# Nanobody design against a FlgD Ig-like domain

The target was a FlgD Ig-like domain-containing protein from a Gemmatimonadota bacterium.

Target sequence: MREDDPPKGFKLEQNYPNPFNPETRIPFTLDESLFEDGEPPAVSIRIFNILTQYVASPVALRVPGGDRLPVLQMEYPAPGRYEAYWDGRDRNGNLVASGIYLVQMTVGGKKDFIKMFVTK

Starting nanobody, numbered sequentially along the chain: QVQLQESGGGLVQPGGSLRLSCAASGSISGIDIMGWYRQAPGKQREQVATITSTGVIVYADSVKGRFTISRDNAKNTVYLQMNSLKPEDTAVYYCNAFHFRGGLHGTMSWGQGTQVTVSS

This is the structural model for those sequences.
């Protein structure tokens, strides 16, 4: 019997390189289902340390009107595969410590997660 | 769910060594990262060393070359060999087990902590 969990319509993929120092790219996909109502989906990507403290958001790459802006409630124009970029810095501009970081992607109240390893 | 028991802390002279152990029990299926964190008085908890079930290791810069993490997957036990100890290593050391599947909530288990004191 198949599992009937509804699909999220998006997927956060493993960052590369991983481990990294100091920068990485974070791929994700947006499925056509997110665009069916005619409104572009708003995407947020947030990076946390393991104490669940917010550290930073990566910036969008190759998004018209949003290139190199933090991915926070960012509207994407079309389905496809995208990347976000993180330079390994917190919101104060300081390089983060080596360790495990958690990435949360949010679209329409649904979430996806990966882990990343910073090593210097 | 997951219970972590640290041991091996104590008082040691600068330049000395200690070996910490942490055994995981309970609902241990799915644990993929174990590691050590430390917290000195008045400071935030920081990552010291982590190891995955496949042997990927990340160290904090301040301990590279002095500390060695290892893992016995059959016993779900992680060890931290701490050599060349310095007064700045003084802290409570906490074992952590991370199960990624739960996202940010319920994915981390912490031990009670073991005191390490390096006194001149």
């Amino acid at each position: 019997m198949r599992e009937d969990d509804p699909p999220k319509g998006f997927k956060l993929e493993q960052n590369y390189p991983n481990p990294f120092n100091p920068e990485t790219r974070i791929p994700f996909t947006l499925d056509e289902s997110l665009f069916e109502d005619g409104e572009p989906p708003a995407v947020s990507i947030r990076i946390f340390n393991i104490l669940t403290q917010y550290v930073a958001s990566p910036v969008a790459l190759r998004v018209p009107g949003g290139d190199r802006l933090p991915v926070l409630q960012m509207e994407y124009p079309a389905p496809g595969r995208y990347e976000a970029y993180w330079d390994g810095r917190d919101r104060n501009g300081n390089l983060v410590a080596s360790g495990i970081y958690l990435v949360q992607m949010t679209v329409g109240g649904k979430k996806d997660f990966i882990k990343m390893f910073v090593t210097k | 769910q997951v219970q972590l028991q640290e041991s091996g802390g104590g008082l040691v002279q600068p330049g000395g060594s200690l070996r910490l152990s942490c055994a995981a029990s309970g609902s241990i299926s799915g644990i993929d990262i174990m590691g050590w964190y430390r917290q000195a008085p008045g400071k935030q908890r920081e990552q010291v060393a982590t190891i995955t079930s496949t042997g990927v290791i990340v160290y904090a810069d301040s301990v590279k070359g002095r500390f060695t993490i290892s893992r016995d997957n059959a016993k779900n036990t992680v060890y931290l060999q701490m050599n060349s100890l310095k007064p700045e290593d003084t802290a409570v050391y906490y074992c952590n087990a991370f199960h990624f599947r739960g996202g940010l909530h319920g994915t981390m288990s912490w031990g009670q902590g073991t005191q390490v004191t390096v006194s001149s």

All structures and outcomes here are model predictions, untested by experiment.

1. The first candidate carried V58I/M108V. In the starting nanobody, Val58 of CDR2 rested against the target's Ser98, Phe117 and Thr119, and Met108 of CDR3 against its Ile50. The pair came out ahead in the prediction and became the reference for comparison. Ile58 lay over target Ser98 and Gly99, while Val108 only grazed target Ile50 and Thr52. The larger branched side chain may have fitted better beside the tiny glycine, but either swap could have been responsible.

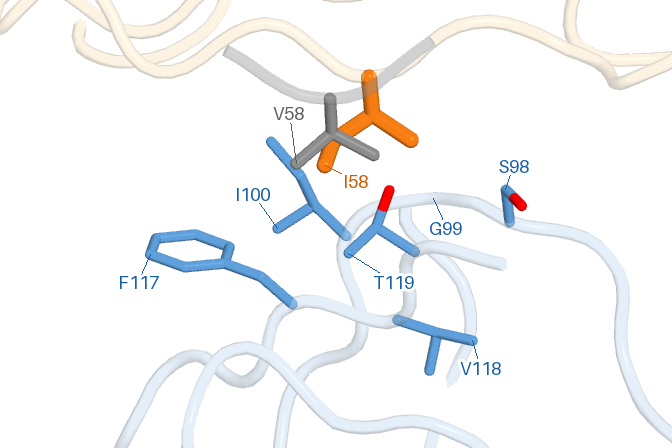
V58I near target Ser98, Gly99 and Phe117, with the old side chain gray, the new one orange and target residues blue. Throughout, dashed lines are the polar contacts of just the one model drawn; the text goes by what most predictions agree on, which may be fewer bonds.

2. I33L/G103A/L104H changed CDR1 and CDR3 together. The nanobody's Ile33 had touched target Ile50, Ile100 and Lys115, its Gly103 had brushed Phe113, and its Leu104 had met Phe48 and Leu102. This candidate fell far behind in the prediction and was dropped. The model could not place it reliably, so no new contacts were available to explain why.

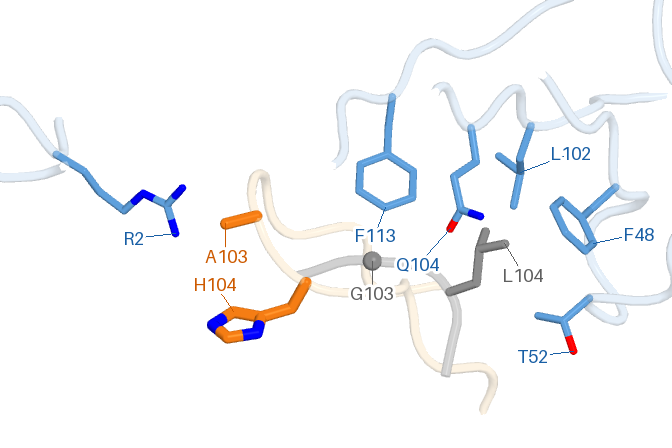
L104H and G103A, overlaid on the reference pose, near target Phe48, Leu102 and Phe113.

3. Next came V56L/I58T/N96V. In CDR2, Val56 had leaned on the target's Phe117 and Ile58 on its Ser98 and Gly99, while Asn96, at the base of CDR3, had hardly reached its Ile50. The prediction put the candidate behind, and the reference stood. The pose was uncertain; a smaller, polar threonine may have covered the target less well than isoleucine, but that swap was not isolated.

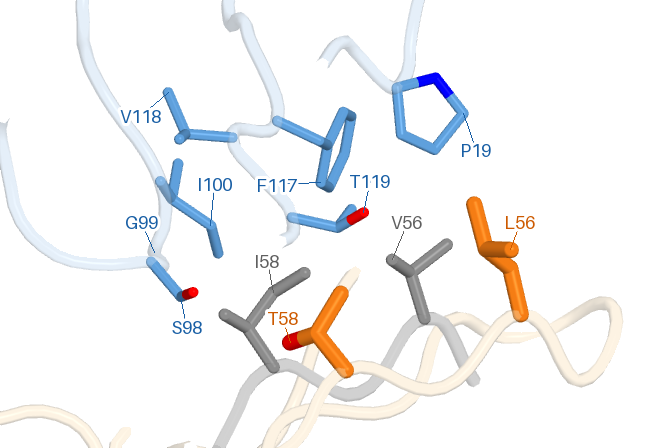
I58T and V56L near target Ser98, Gly99 and Phe117.

4. I33V/F100Q trimmed Ile33, which lay against target Ile50, Ile100 and Lys115, and replaced a CDR3 ring that spanned target Leu102, Phe113, Ile114 and Lys115. The candidate came out about level and was not kept. Val33 retained only target Ile100, and Gln100 just skimmed Lys115. New contacts may have compensated, including those from framework Arg45 and Gln47 to the target's Leu51 and Gly99, respectively.

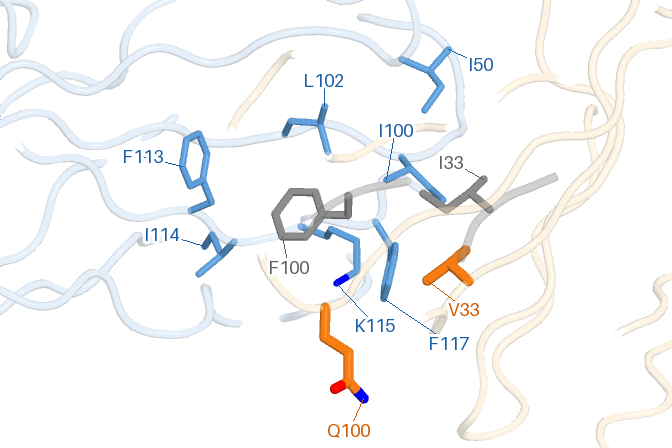
I33V and F100Q near target Ile100, Phe113 and Lys115.

5. G55R put a long, charged side chain at a CDR2 position that had no persistent contact with the target. The prediction hardly moved, and the reference stayed. The arginine found no lasting partner either, presumably because this position lay outside the interface.

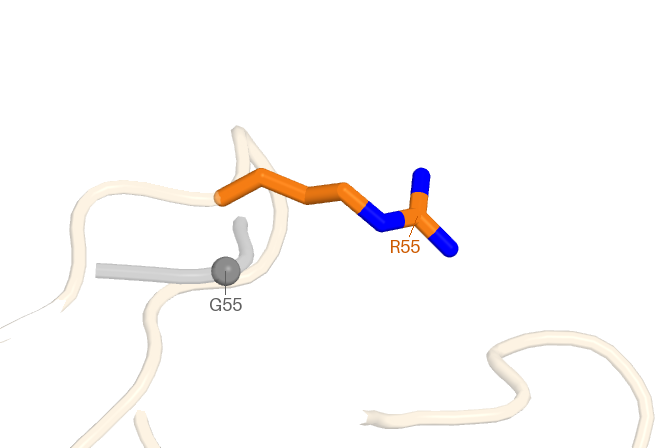
G55R, with no target residue near enough to be shown.

6. F98V/F100H replaced two CDR3 phenylalanines. Phe98 had covered the target's Ile50 and Leu102, and Phe100 its Leu102 and the stretch from Phe113 to Lys115. The result was roughly even with the reference, so neither swap was retained. Val98 now touched target Lys115, and His100 made a backbone hydrogen bond with the same lysine. These contacts, with others gained nearby, may have offset the lost aromatic packing.

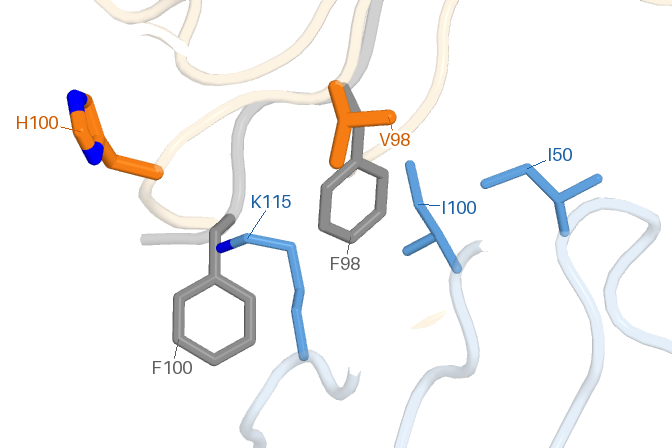
F100H and F98V near target Ile50, Ile100 and Lys115, with the earlier nanobody overlaid on the new pose.

7. N96L changed only the CDR3 asparagine that had been in marginal contact with target Ile50. It came out ahead in the prediction and became the reference. Leu96 sat properly against that isoleucine. In this version of CDR3, a nonpolar side chain probably covered the hydrophobic target loop better than an amide had.

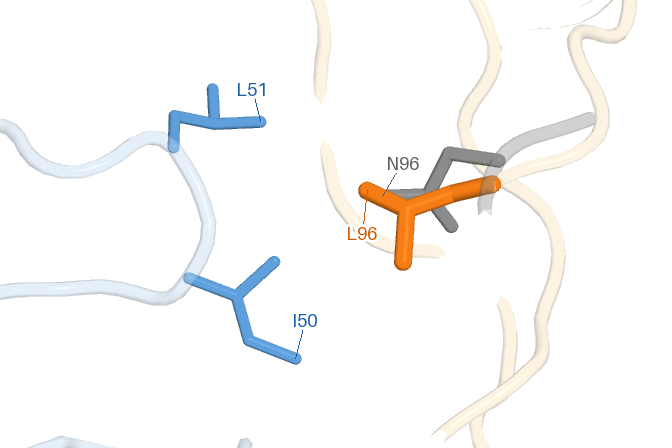
N96L beside target Ile50 and Leu51.

8. D32E/T50A/F100T involved all three CDRs. Asp32 had formed a salt bridge with the target's Lys115, the nanobody's Thr50 had lightly touched target Ile50 and Ile100, and its Phe100 had rested on Phe113. The candidate landed far behind and was discarded. Glu32 preserved the salt bridge, but Ala50 and Thr100 had no steady partners, and Ile33 lost target Ile50. Thinner packing was a plausible cause, though the ring at position 100 had been replaced before without a net cost.

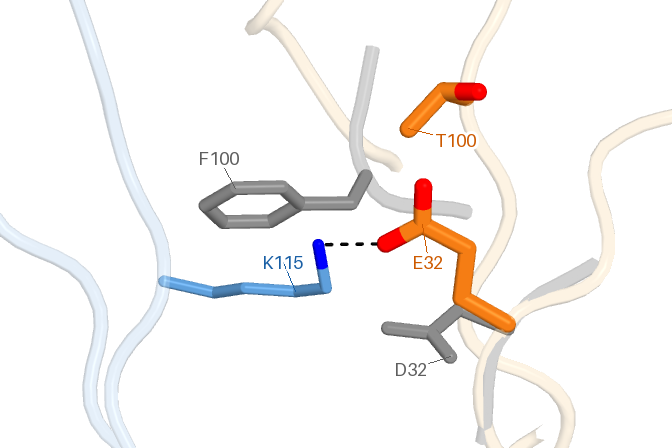
D32E and F100T near target Lys115, with the earlier nanobody overlaid on the new pose.

9. I58F/L96N put a ring where Ile58 had met target Ser98 and Gly99, and restored asparagine where Leu96 had met target Ile50. In the prediction it trailed the reference by a wide margin and was set aside. No dependable pose emerged. Undoing the previous gain probably contributed, and the phenylalanine may have been too bulky.

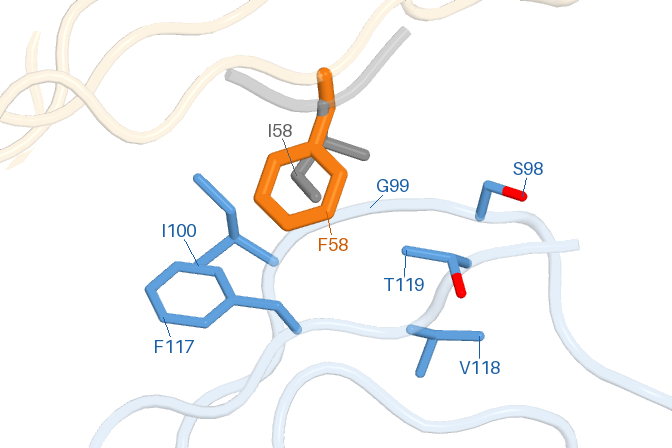
I58F near target Ser98, Gly99 and Phe117.

10. I58L exchanged the isoleucine over target Ser98 and Gly99 for its isomer. This candidate came out behind, so Ile58 remained. Leu58 kept target Gly99 but traded Ser98 for Thr119, and other contacts shifted, with the nanobody's Val56 leaving Phe117 and its Ile33 leaving Ile50. Since size and hydrophobicity were unchanged, the position of the branch seemed to matter.

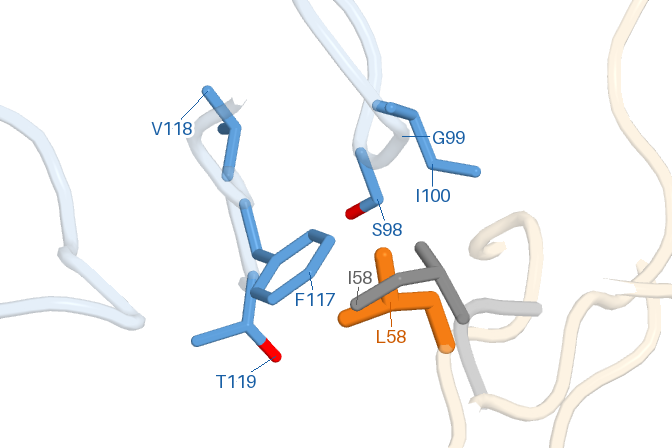
I58L near target Ser98, Gly99 and Thr119.

11. L104D placed a negative charge in CDR3, where leucine had lain against the target's Phe48, Thr52 and Phe113. The prediction put it ahead, making it the new reference. Asp104 made only glancing contact with target Gln104, Lys111 and Phe113, but the neighbouring His105 took over target Phe48 and Thr52. Framework Gln47 also gained a hydrogen bond to the backbone of target Ser98. The loop had apparently rearranged, bringing the acid near a complementary lysine while another residue supplied the packing.

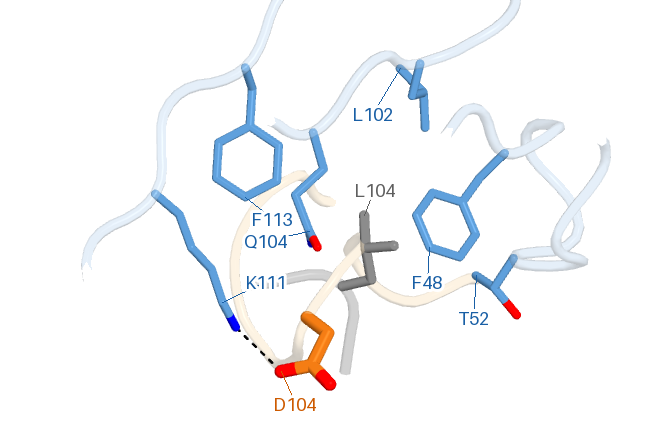
L104D near target Gln104, Lys111 and Phe113.

12. L96N/F98L/H105Y reworked CDR3. Leu96 had touched the target's Ile50, Phe98 its Ile50 and Leu102, and His105 its Phe48 and Thr52. The combination came out ahead, and all three swaps passed into the reference. Tyr105 settled on target Leu102 and Phe113, Leu98 held Ile50, and Asn96 grazed Leu51. The nanobody's Thr50 also gained target Ile50, while its Ile33 and Thr52 reached Lys115. This redistributed packing may have made Leu96 dispensable, although no single swap could be credited.

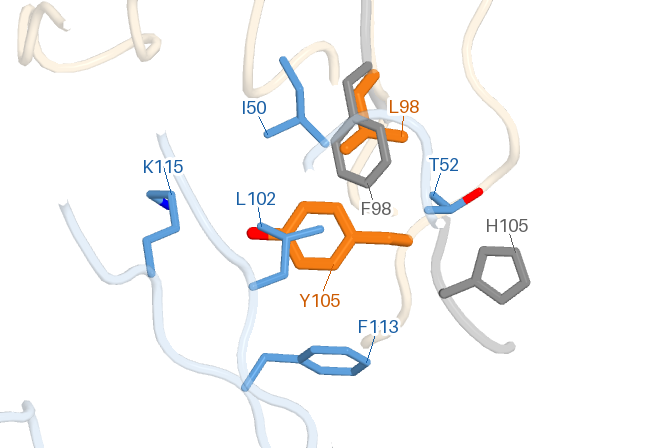
H105Y and F98L near target Ile50, Leu102 and Phe113, with the earlier nanobody overlaid on the new pose.

13. I33M introduced a longer, unbranched side chain at the CDR1 position touching target Ile50, Ile100 and Lys115. It finished far behind in the prediction, leaving the reference in place. Met33 kept the same partners, so its own contacts did not explain the drop. Elsewhere, the nanobody's Gln47 and Ile58 both lost target Ser98, and its Val108 lost Leu51. A compact, branched side chain may have been needed here to seat the rest of the interface.

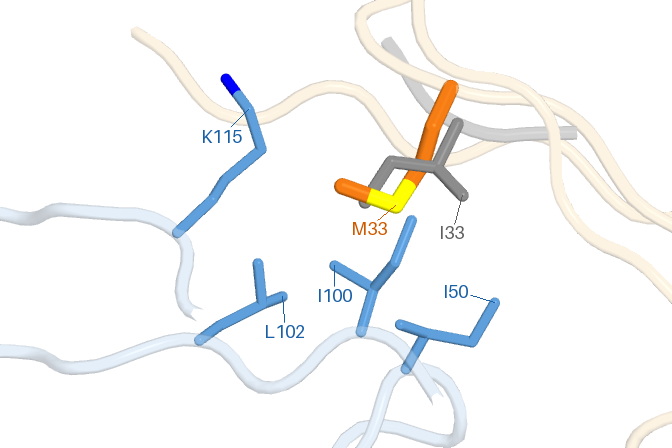
I33M among target Ile50, Ile100 and Lys115.

14. I33F/Y105F/V108Q changed Ile33 again, along with Tyr105, which lay on target Leu102 and Phe113, and Val108, which lay on target Leu51. The prediction placed the candidate far behind, and it was not adopted. Phe33 kept the isoleucine's partners, Phe105 left target Phe113 for Phe48 and Thr52 while retaining Leu102, and Gln108 hydrogen-bonded to the backbone of target Ile50. However, framework Gln47 lost its bond to target Ser98, and framework Tyr37 lost Leu51. Extra bulk at position 33 would fit the methionine result, but the other swaps could have contributed.

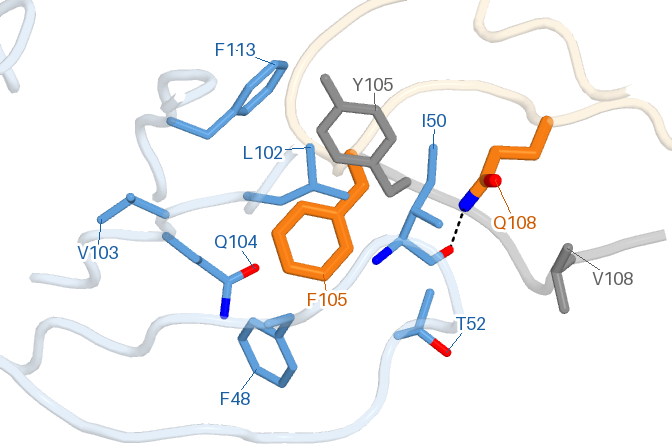
Y105F and V108Q near target Phe48, Ile50, Leu102 and Phe113.

15. I58L/Y59W/L98I followed. The nanobody's Ile58 had covered target Ser98, Gly99 and Ile100, its Tyr59 had brushed Ser98, and its Leu98 had pressed on Ile50. Far behind in the prediction, this candidate was also dropped. Its placement was too uncertain to read contacts from. Leucine at position 58 had already been unfavorable alone and may have accounted for part of the loss.

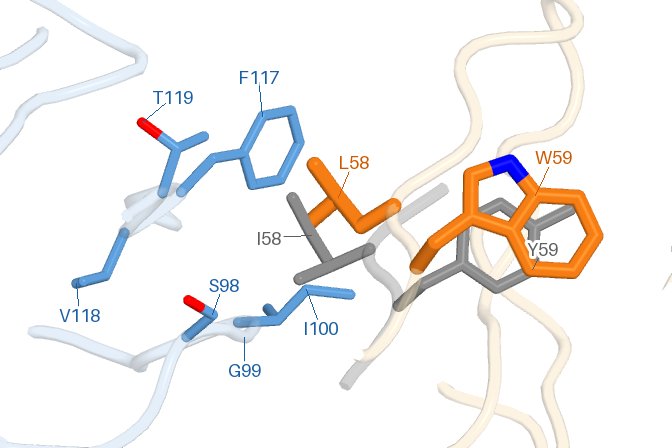
I58L and Y59W near target Ser98, Gly99 and Ile100.

16. I58F/D104F/Y105F introduced three phenylalanines. Ile58 had lain along target Ser98 to Ile100. Asp104 by now formed a salt bridge with target Lys111 and touched Phe113, and Tyr105 rested on target Leu102 and Phe113. The candidate came out far behind, and the reference was retained. Phe58 extended its reach to target Phe117 and Thr119, but Phe104 could only lean on Lys111, and Phe105 again moved off Phe113. Framework Gln47 lost its bond to target Ser98 too. The added nonpolar contact probably could not replace these more specific interactions.

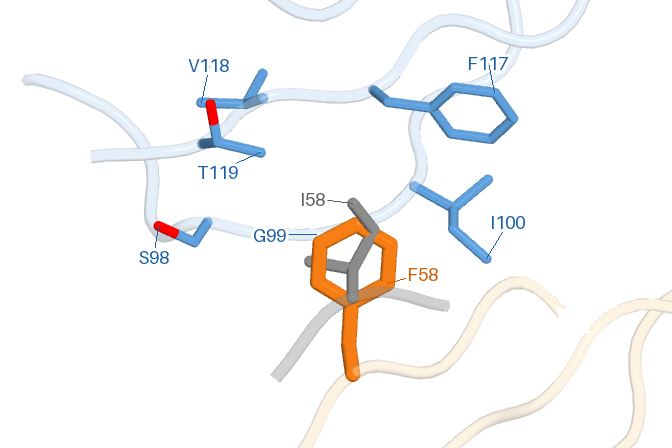
I58F near target Ser98, Ile100, Phe117 and Thr119.

The best design overall was candidate 12, which carried V58I/F98L/L104D/H105Y/M108V relative to the start. It came out far ahead of the starting nanobody in the prediction, with a confidently modelled interface.

Final sequence: QVQLQESGGGLVQPGGSLRLSCAASGSISGIDIMGWYRQAPGKQREQVATITSTGVIIYADSVKGRFTISRDNAKNTVYLQMNSLKPEDTAVYYCNALHFRGGDYGTVSWGQGTQVTVSS

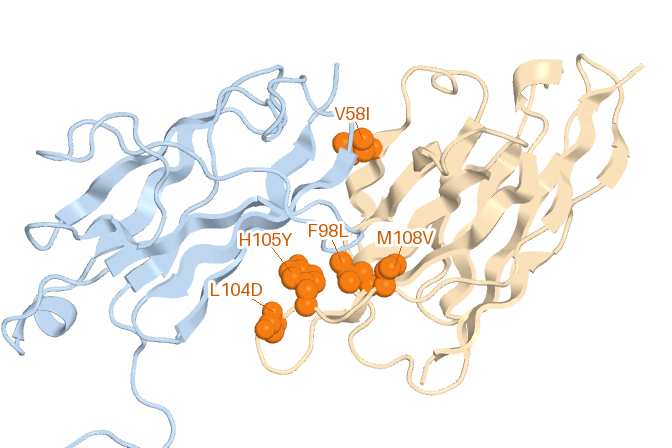
The final complex, with the target pale blue, the nanobody pale orange and side chains that differ from the start as orange spheres.

The predictions favored well-fitted nonpolar packing, flanked by complementary charges. The target's Ile50–Leu51 loop was covered by the nanobody's Ile33, Tyr37, Thr50, Leu98, Val108 and Trp110. Isoleucine was preferred at nanobody position 33, between target Ile50, Ile100 and Lys115, and at position 58, over target Ser98 to Ile100, with Val56 nearby on target Phe117. On the target's strands, Leu102 and Phe113 accommodated Tyr105, although that swap was never tested alone. The nanobody's Phe100 also met Phe113 but had appeared replaceable in earlier designs.

The favored design paired acidic residues at positions 32 and 104 with target Lys115 and Lys111, respectively, while framework Gln47 and Lys64 hydrogen-bonded to the backbone of target Ser98 and Lys120. The predictions argued against methionine at position 33 and leucine at 58 and, less directly, against aromatic rings at either site, phenylalanine at 105, or giving up the acid at 104. Broader contact at one position was no advantage when the surrounding packing and polar bonds were lost.